Q: What surface of the target does this nanobody cover?

A: It covers a largely acidic patch of strands and loops, plus a hydrophobic spot beside a helix, on the probable glycine cleavage system H protein of a Candidatus Lokiarchaeota archaeon. All structures and binding outcomes here are computed, not measured.

Q: The target sequence is: MLKVGEIEIPDDLKYSAKHQWAKVEGANIRIGITDFAKKQLKEIVFVEFISQVGDSIDASSDEPIATIESTKAVGEVFTPVSGEIVEINTSLEDDPDANLSDPYGNGWIFLIKPSSKDTDMGNLLDAAAYAEVVKKEL

The starting nanobody is: QVQLQESGGGLVQPGGSLRLSCAASGDTSRLSTWGWYRQSPGKQRELVATINSNGRTLHVYSVKGRFTISRENAKNAWYLQMNSLKPEDTGVYYCHASESWKPKSWGQGTQVTVSS

Backbone model:
């Protein structure tokens, strides 16, 4: 577990510079927002799923796959990997702030069947590199 | 820095309509999200509706079908059309805008009162 101040960054995940994490789970990849992203938003009011189960998503797209609304800010979530969405965390519709307060566990957002797993995961940051992104943004 | 100004509030009877406007000035080039919150007496400020740069809208359940958010990019303006107004819609309505993951800029608020 890396830390930057109070920000937790698990060693075993991959990260985008846009504050998404990615975890390999067998043939699939689970994604969510980082502890840093959650702390930037403070109290979460609402999560909107833009992309749905069965949709194809592209890691190079400028279109978000979800938005996270708080009174402080709005966070647009982009996919770190290309593929097909196979599951959405519907608990975020009911109690988004409580679930996203555990961003690497209960706060997961999408489960993705990747189309180019090794390439996309290889393009992501490890925890040490992501920690440097966080330090620059503090 | 972005400055926001609401207009269009007022007193209206139940079942009536109002159209709120928000105008932005200053450095608007990085904005990507726009919206409206409201605050009823004794309550916290709550989300009403949002729109993004792709034109995607979201309306909370309590206003869905009655309120419509829209945006006019050429004028740096967005609107809340409020139909079938109810006494429960009474409050101060605040517009906001922001760049993604960055703090919202807020207007000063416009009063909406729905009363017979």

With each chain numbered sequentially, not by an antibody scheme, how do they meet?

A: In the binder's CDR3, W101 lies against target I33, A37 and L41 and pairs backbones with V74. Binder K104 forms a salt bridge with target E69, which framework Y37 and L47 also touch. In CDR2, R56 pairs with target E48, and L58 rests on target F46 and E48.

Q: Could S100T, in CDR3, boost affinity for the target?

A: Yes, it is predicted to boost binding and becomes the working design. Threonine keeps serine's hydrogen bond to the target's E76 backbone and adds one to V74's, though binder W101 loses its bond to E76. The added methyl may help orient the hydroxyl.

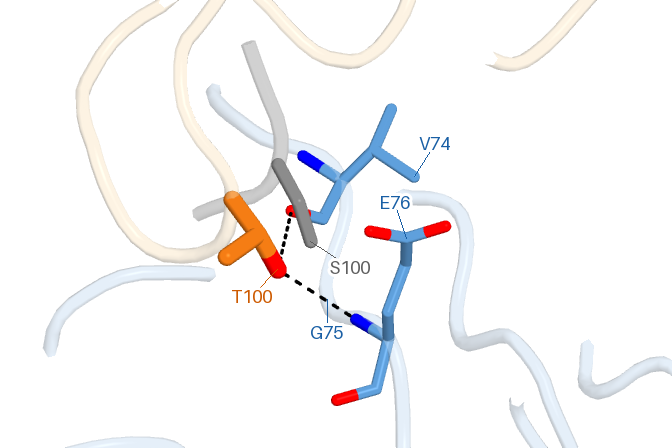
S100T, with the old side chain gray, the new one orange and target V74, G75 and E76 blue. Here and below, any dashes link polar atoms that lie close in one sampled model; only those that persist from model to model count as bonds in the text.

Q: What do L58V and P103G together do to affinity?

A: They reduce predicted affinity and are dropped. Valine still meets target F46 and E48, but glycine in CDR3 only grazes target K72, where proline rested. Contacts with target E63, E69 and V74 also thin out. A floppier loop could be responsible, though neither change is isolated.

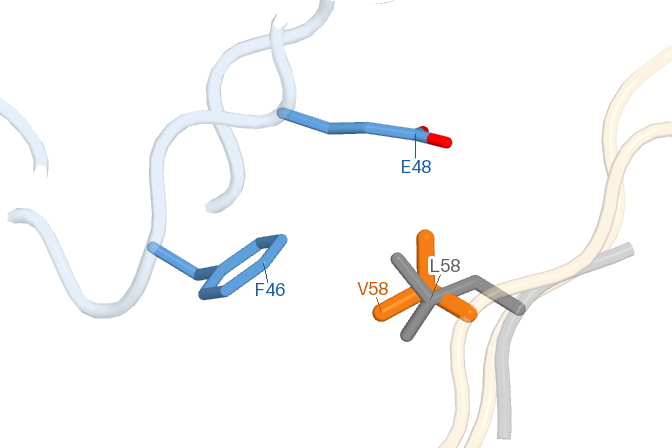
L58V beside target F46 and E48.

Q: Does the S32T variant bind more tightly than the working design?

A: No, just about as tightly in the prediction, so serine stays. Either residue at this CDR1 position only brushes target E76.

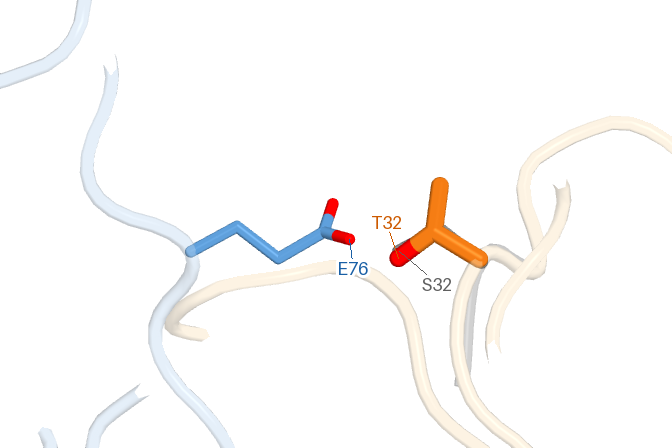
S32T near target E76.

Q: Could N54Y, in CDR2, strengthen binding?

A: No, predicted binding stays about level, and asparagine remains. Tyrosine keeps the contact with target E63 and reaches D62, hydrogen bonding to its backbone. Extra contact with this loop apparently adds little.

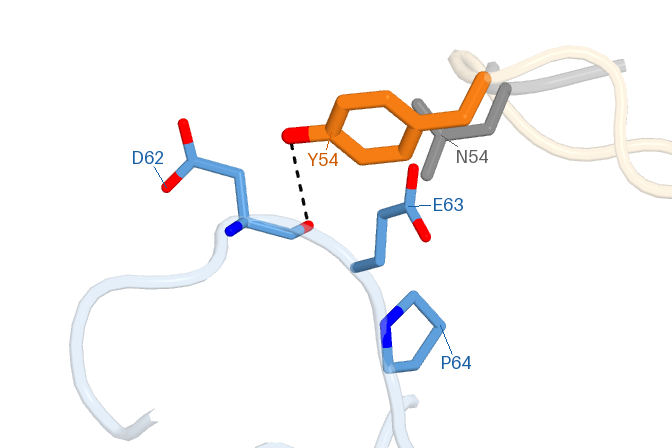
N54Y beside target D62, E63 and P64.

Q: What does L58A do to affinity?

A: It leaves predicted affinity about level and is not kept. Alanine lets go of target E48 but still touches F46, suggesting that leucine's full bulk is unnecessary.

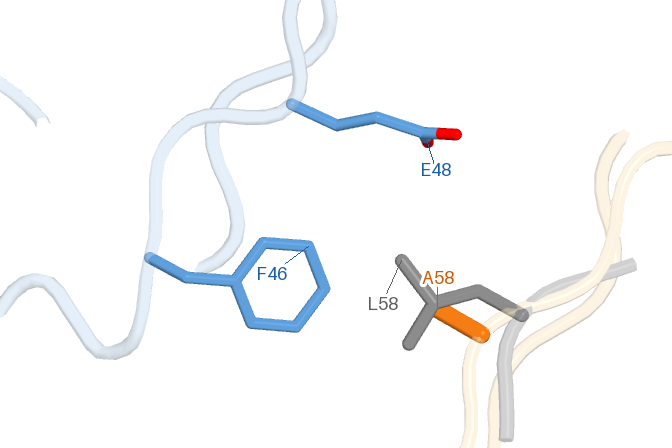
L58A with target F46 and E48.

Q: Does a variant with S32Y and T50K bind more tightly?

A: No, it is predicted to bind far less tightly. Both old residues hardly reach the target, whereas tyrosine hydrogen bonds to target E76, and lysine, in CDR2, bonds to target T67 and pairs with E69. However, binder Y37, T100 and P103 lose contacts with target E69, V74 and K72, respectively. The added bulk may unseat the nanobody, but the blame cannot be divided.

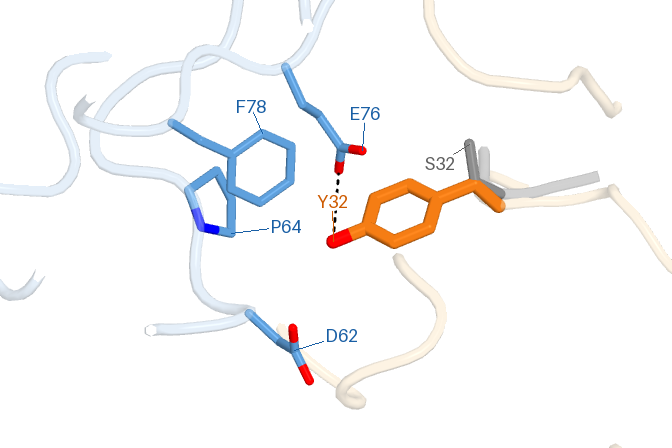
S32Y among target D62, P64, E76 and F78.

Q: Could N52I with W101S boost binding?

A: No, the pair is expected to reduce it sharply. Isoleucine in CDR2, like asparagine, scarcely meets the target. Serine preserves the backbone pairing with target V74 but gives up tryptophan's contacts with H19, I33, A37, L41 and G75. Vacating that mostly hydrophobic spot is a plausible cause, though this step does not isolate it.

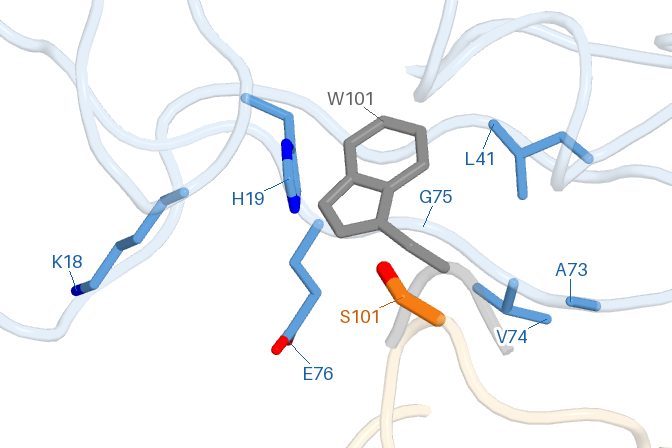
W101S with target H19, L41, V74 and G75.

Q: What does W101F alone do to affinity?

A: It reduces predicted affinity. Phenylalanine retains target A37, L41, G75 and the V74 pairing, and adds a backbone hydrogen bond to Q40, but misses H19 and I33. Binder P103 also slips off target K72. The smaller ring seems to fill the site less well.

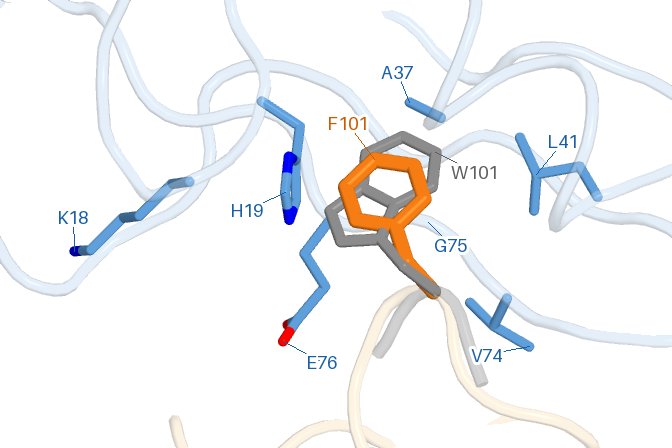
W101F among target H19, A37, L41 and G75.

Q: Does the K102T variant hold the target more tightly?

A: No, far less tightly, by prediction. Both side chains at this CDR3 position merely skim target K72 and A73, so direct contacts do not explain the drop. Lysine also lies near target E137, and its charge may suit the acidic target.

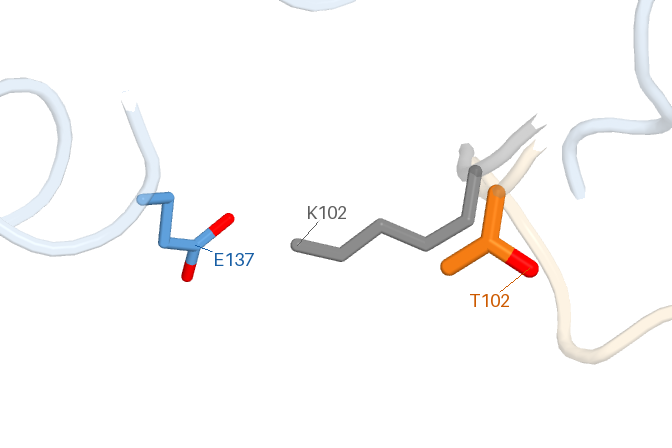
K102T near target E137.

Q: Could N52R improve affinity?

A: No, it is predicted to weaken binding. Arginine reaches target T67 and hydrogen bonds to it, where asparagine made little contact, but binder L47 comes away from target F46. Positive charge evidently does not help everywhere.

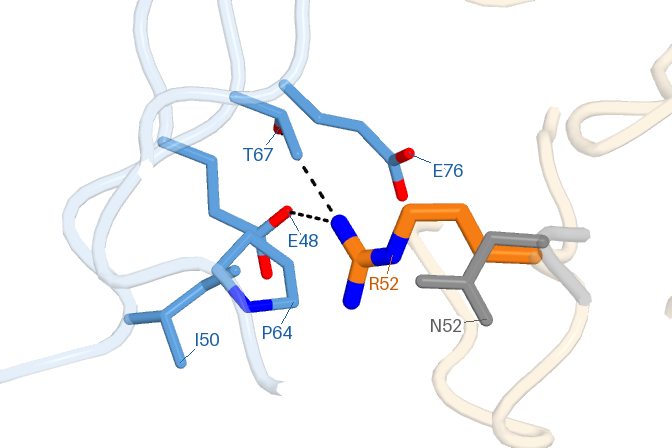
N52R among target E48, I50, P64, T67 and E76.

Q: What does combining L58V with E99P do to affinity?

A: It raises predicted affinity, and both changes enter the working design. Valine touches target F46 but loses E48, while proline, like glutamate, only grazes target V74. Binder W101 regains its bond to target E76's backbone, as T100 loses its bond to target V74 and Y37 its packing against target E69. Proline may stiffen CDR3 or remove an unfavorable negative charge, but neither change is tested alone.

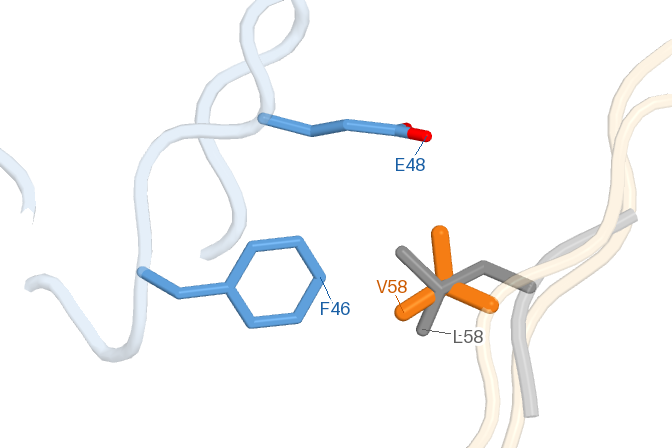
L58V next to target F46 and E48.

Q: Does W101Y bind more tightly than this working design?

A: No, less tightly in the model. Tyrosine keeps target A37, L41 and G75 and picks up H19, but loses I33 and E76, including the hydrogen bond to E76's backbone. Again, a single ring seems a poor substitute for indole.

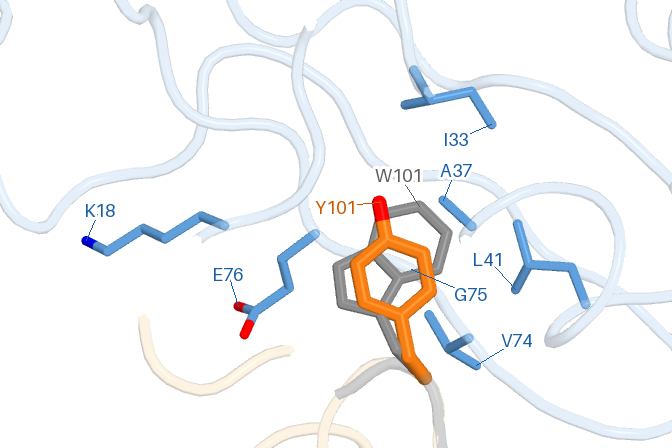
W101Y among target I33, A37, L41 and E76.

Q: Could N54A with P103M boost binding?

A: No, predicted binding falls steeply. Alanine cannot make asparagine's current hydrogen bond to target E63. Methionine still lies against target K72 but lacks proline's backbone constraint. Either loss could matter, though both steps replacing P103 fare badly.

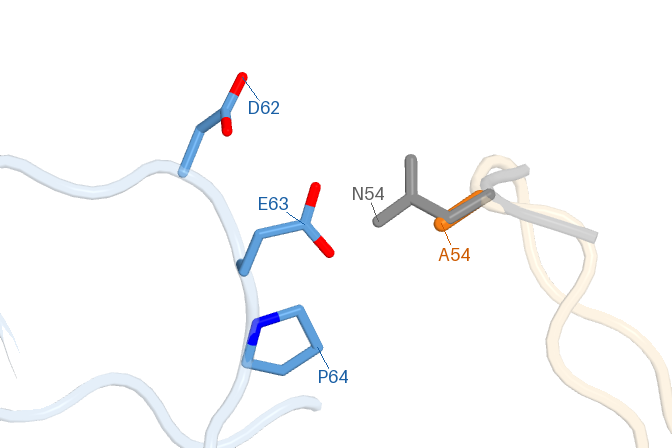
N54A beside target D62, E63 and P64.

Q: What does T50M do to affinity?

A: It greatly reduces predicted affinity. Threonine hardly touches target E69, whereas methionine presses on target V74, and binder W101 gains contact with target V77. Those gains do not explain the loss, but alongside the T50K step it hints that long side chains fit poorly here.

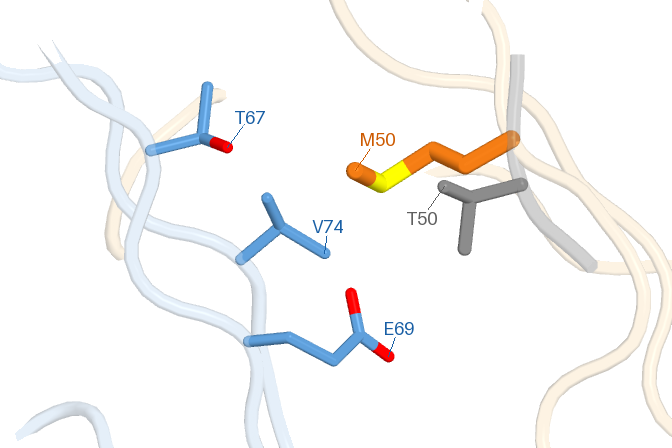
T50M with target T67, E69 and V74.

Q: Does the T100V variant bind more tightly?

A: No, it is expected to bind far less tightly. Valine has nearly threonine's shape and still rests on target E76, but has no hydroxyl to bond with its backbone. Binder W101 also loses its own bond there and its contact with target I33. The hydroxyl therefore appears to anchor this stretch of CDR3.

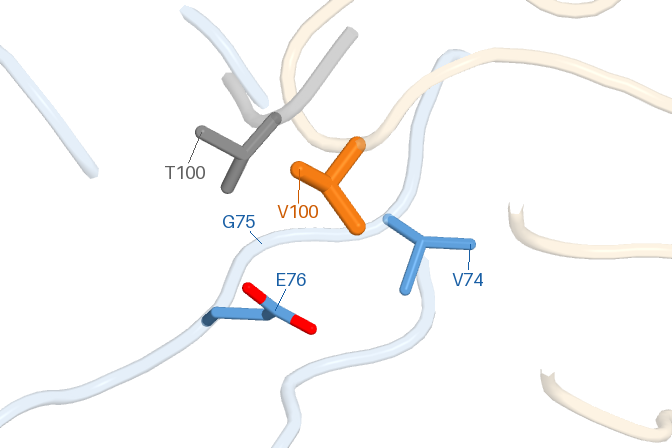
T100V against target V74, G75 and E76.

Q: Could R56H strengthen binding?

A: Yes, it is predicted to, and it joins the working design. Histidine trades arginine's salt bridge with target E48 for a hydrogen bond and close packing, while keeping I50. A compact ring may fit this strand better than a long, flexible chain.

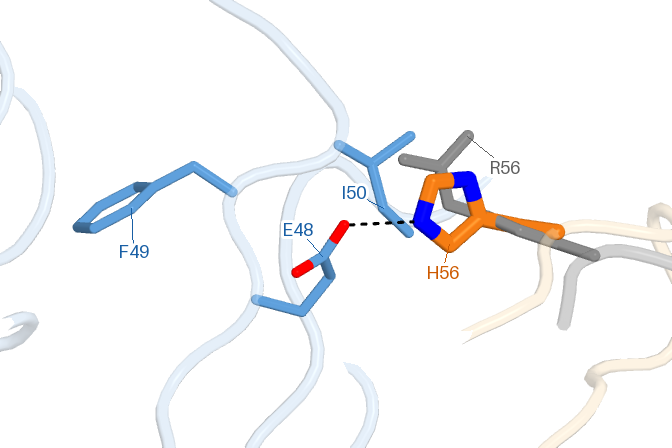
R56H beside target E48, F49 and I50.

Q: What does S32D do to affinity?

A: It leaves predicted affinity about the same, so serine stays. Serine by now hydrogen bonds to target E76, and aspartate instead puts a like charge nearby. Binder W101 loses its bond to that residue's backbone, but binder N52 gains a bond to E76, perhaps compensating.

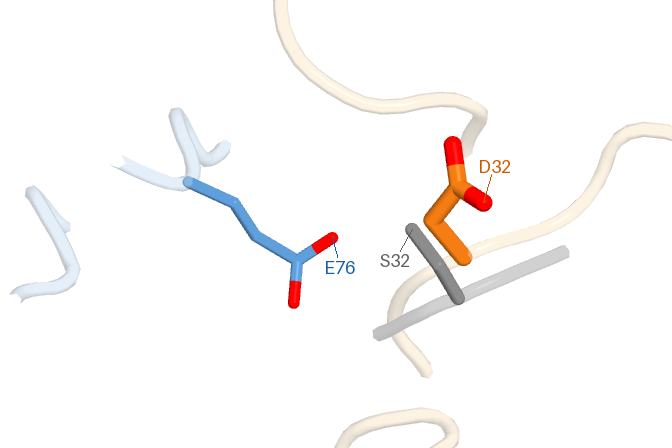
S32D near target E76.

Q: Does the N54Q variant bind more tightly?

A: No, about as tightly in the prediction, and it is not kept. Glutamine lies against target E63 just as asparagine does.

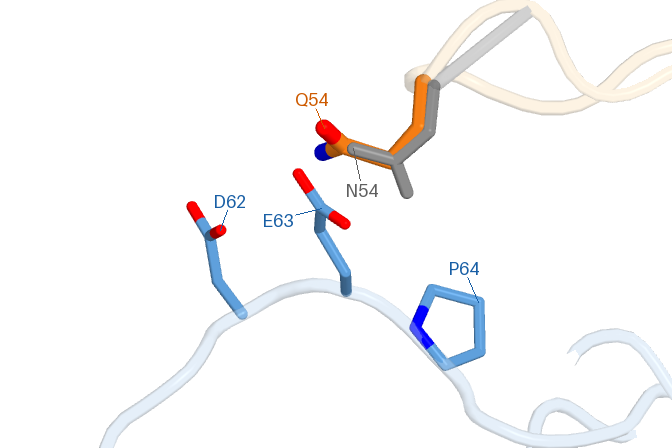
N54Q with target D62, E63 and P64.

Q: Which design comes out best overall?

A: The one carrying R56H, L58V, E99P and S100T. It is predicted to bind far better than the start, with a confidently modelled interface. Its sequence is: QVQLQESGGGLVQPGGSLRLSCAASGDTSRLSTWGWYRQSPGKQRELVATINSNGHTVHVYSVKGRFTISRENAKNAWYLQMNSLKPEDTGVYYCHASPTWKPKSWGQGTQVTVSS

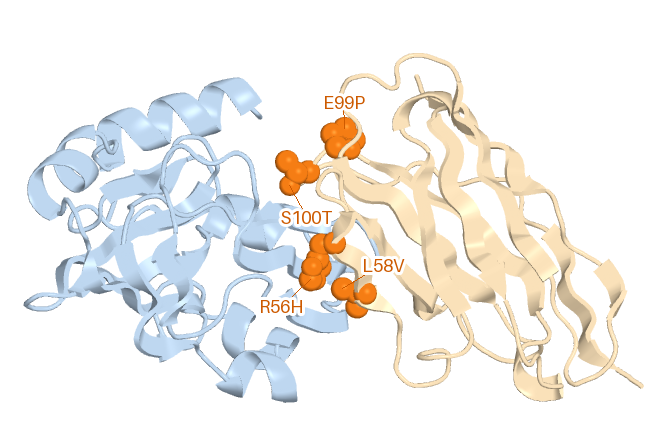
The final complex, with the target pale blue, the binder pale orange and side chains that differ from the start as orange spheres.

Q: What does this target want from a binder?

A: The predictions favor a CDR3 laid along target K72 to E76. That means threonine's hydroxyl at binder position 100, tryptophan at 101 against target I33, A37 and L41, lysine at 102 and probably proline at 103. Binder K104, Y37 and L47 surround target E69, though no step tests them. Histidine is favored at binder position 56, against target E48 and I50, and binder V58 and P99 are favored as a pair.

Binder positions 32 and 54 tolerate the single changes tried, without predicted gain. The predictions argue against shrinking W101, removing the hydroxyl at 100, or placing long side chains at binder positions 50 and 52, even when they add contacts.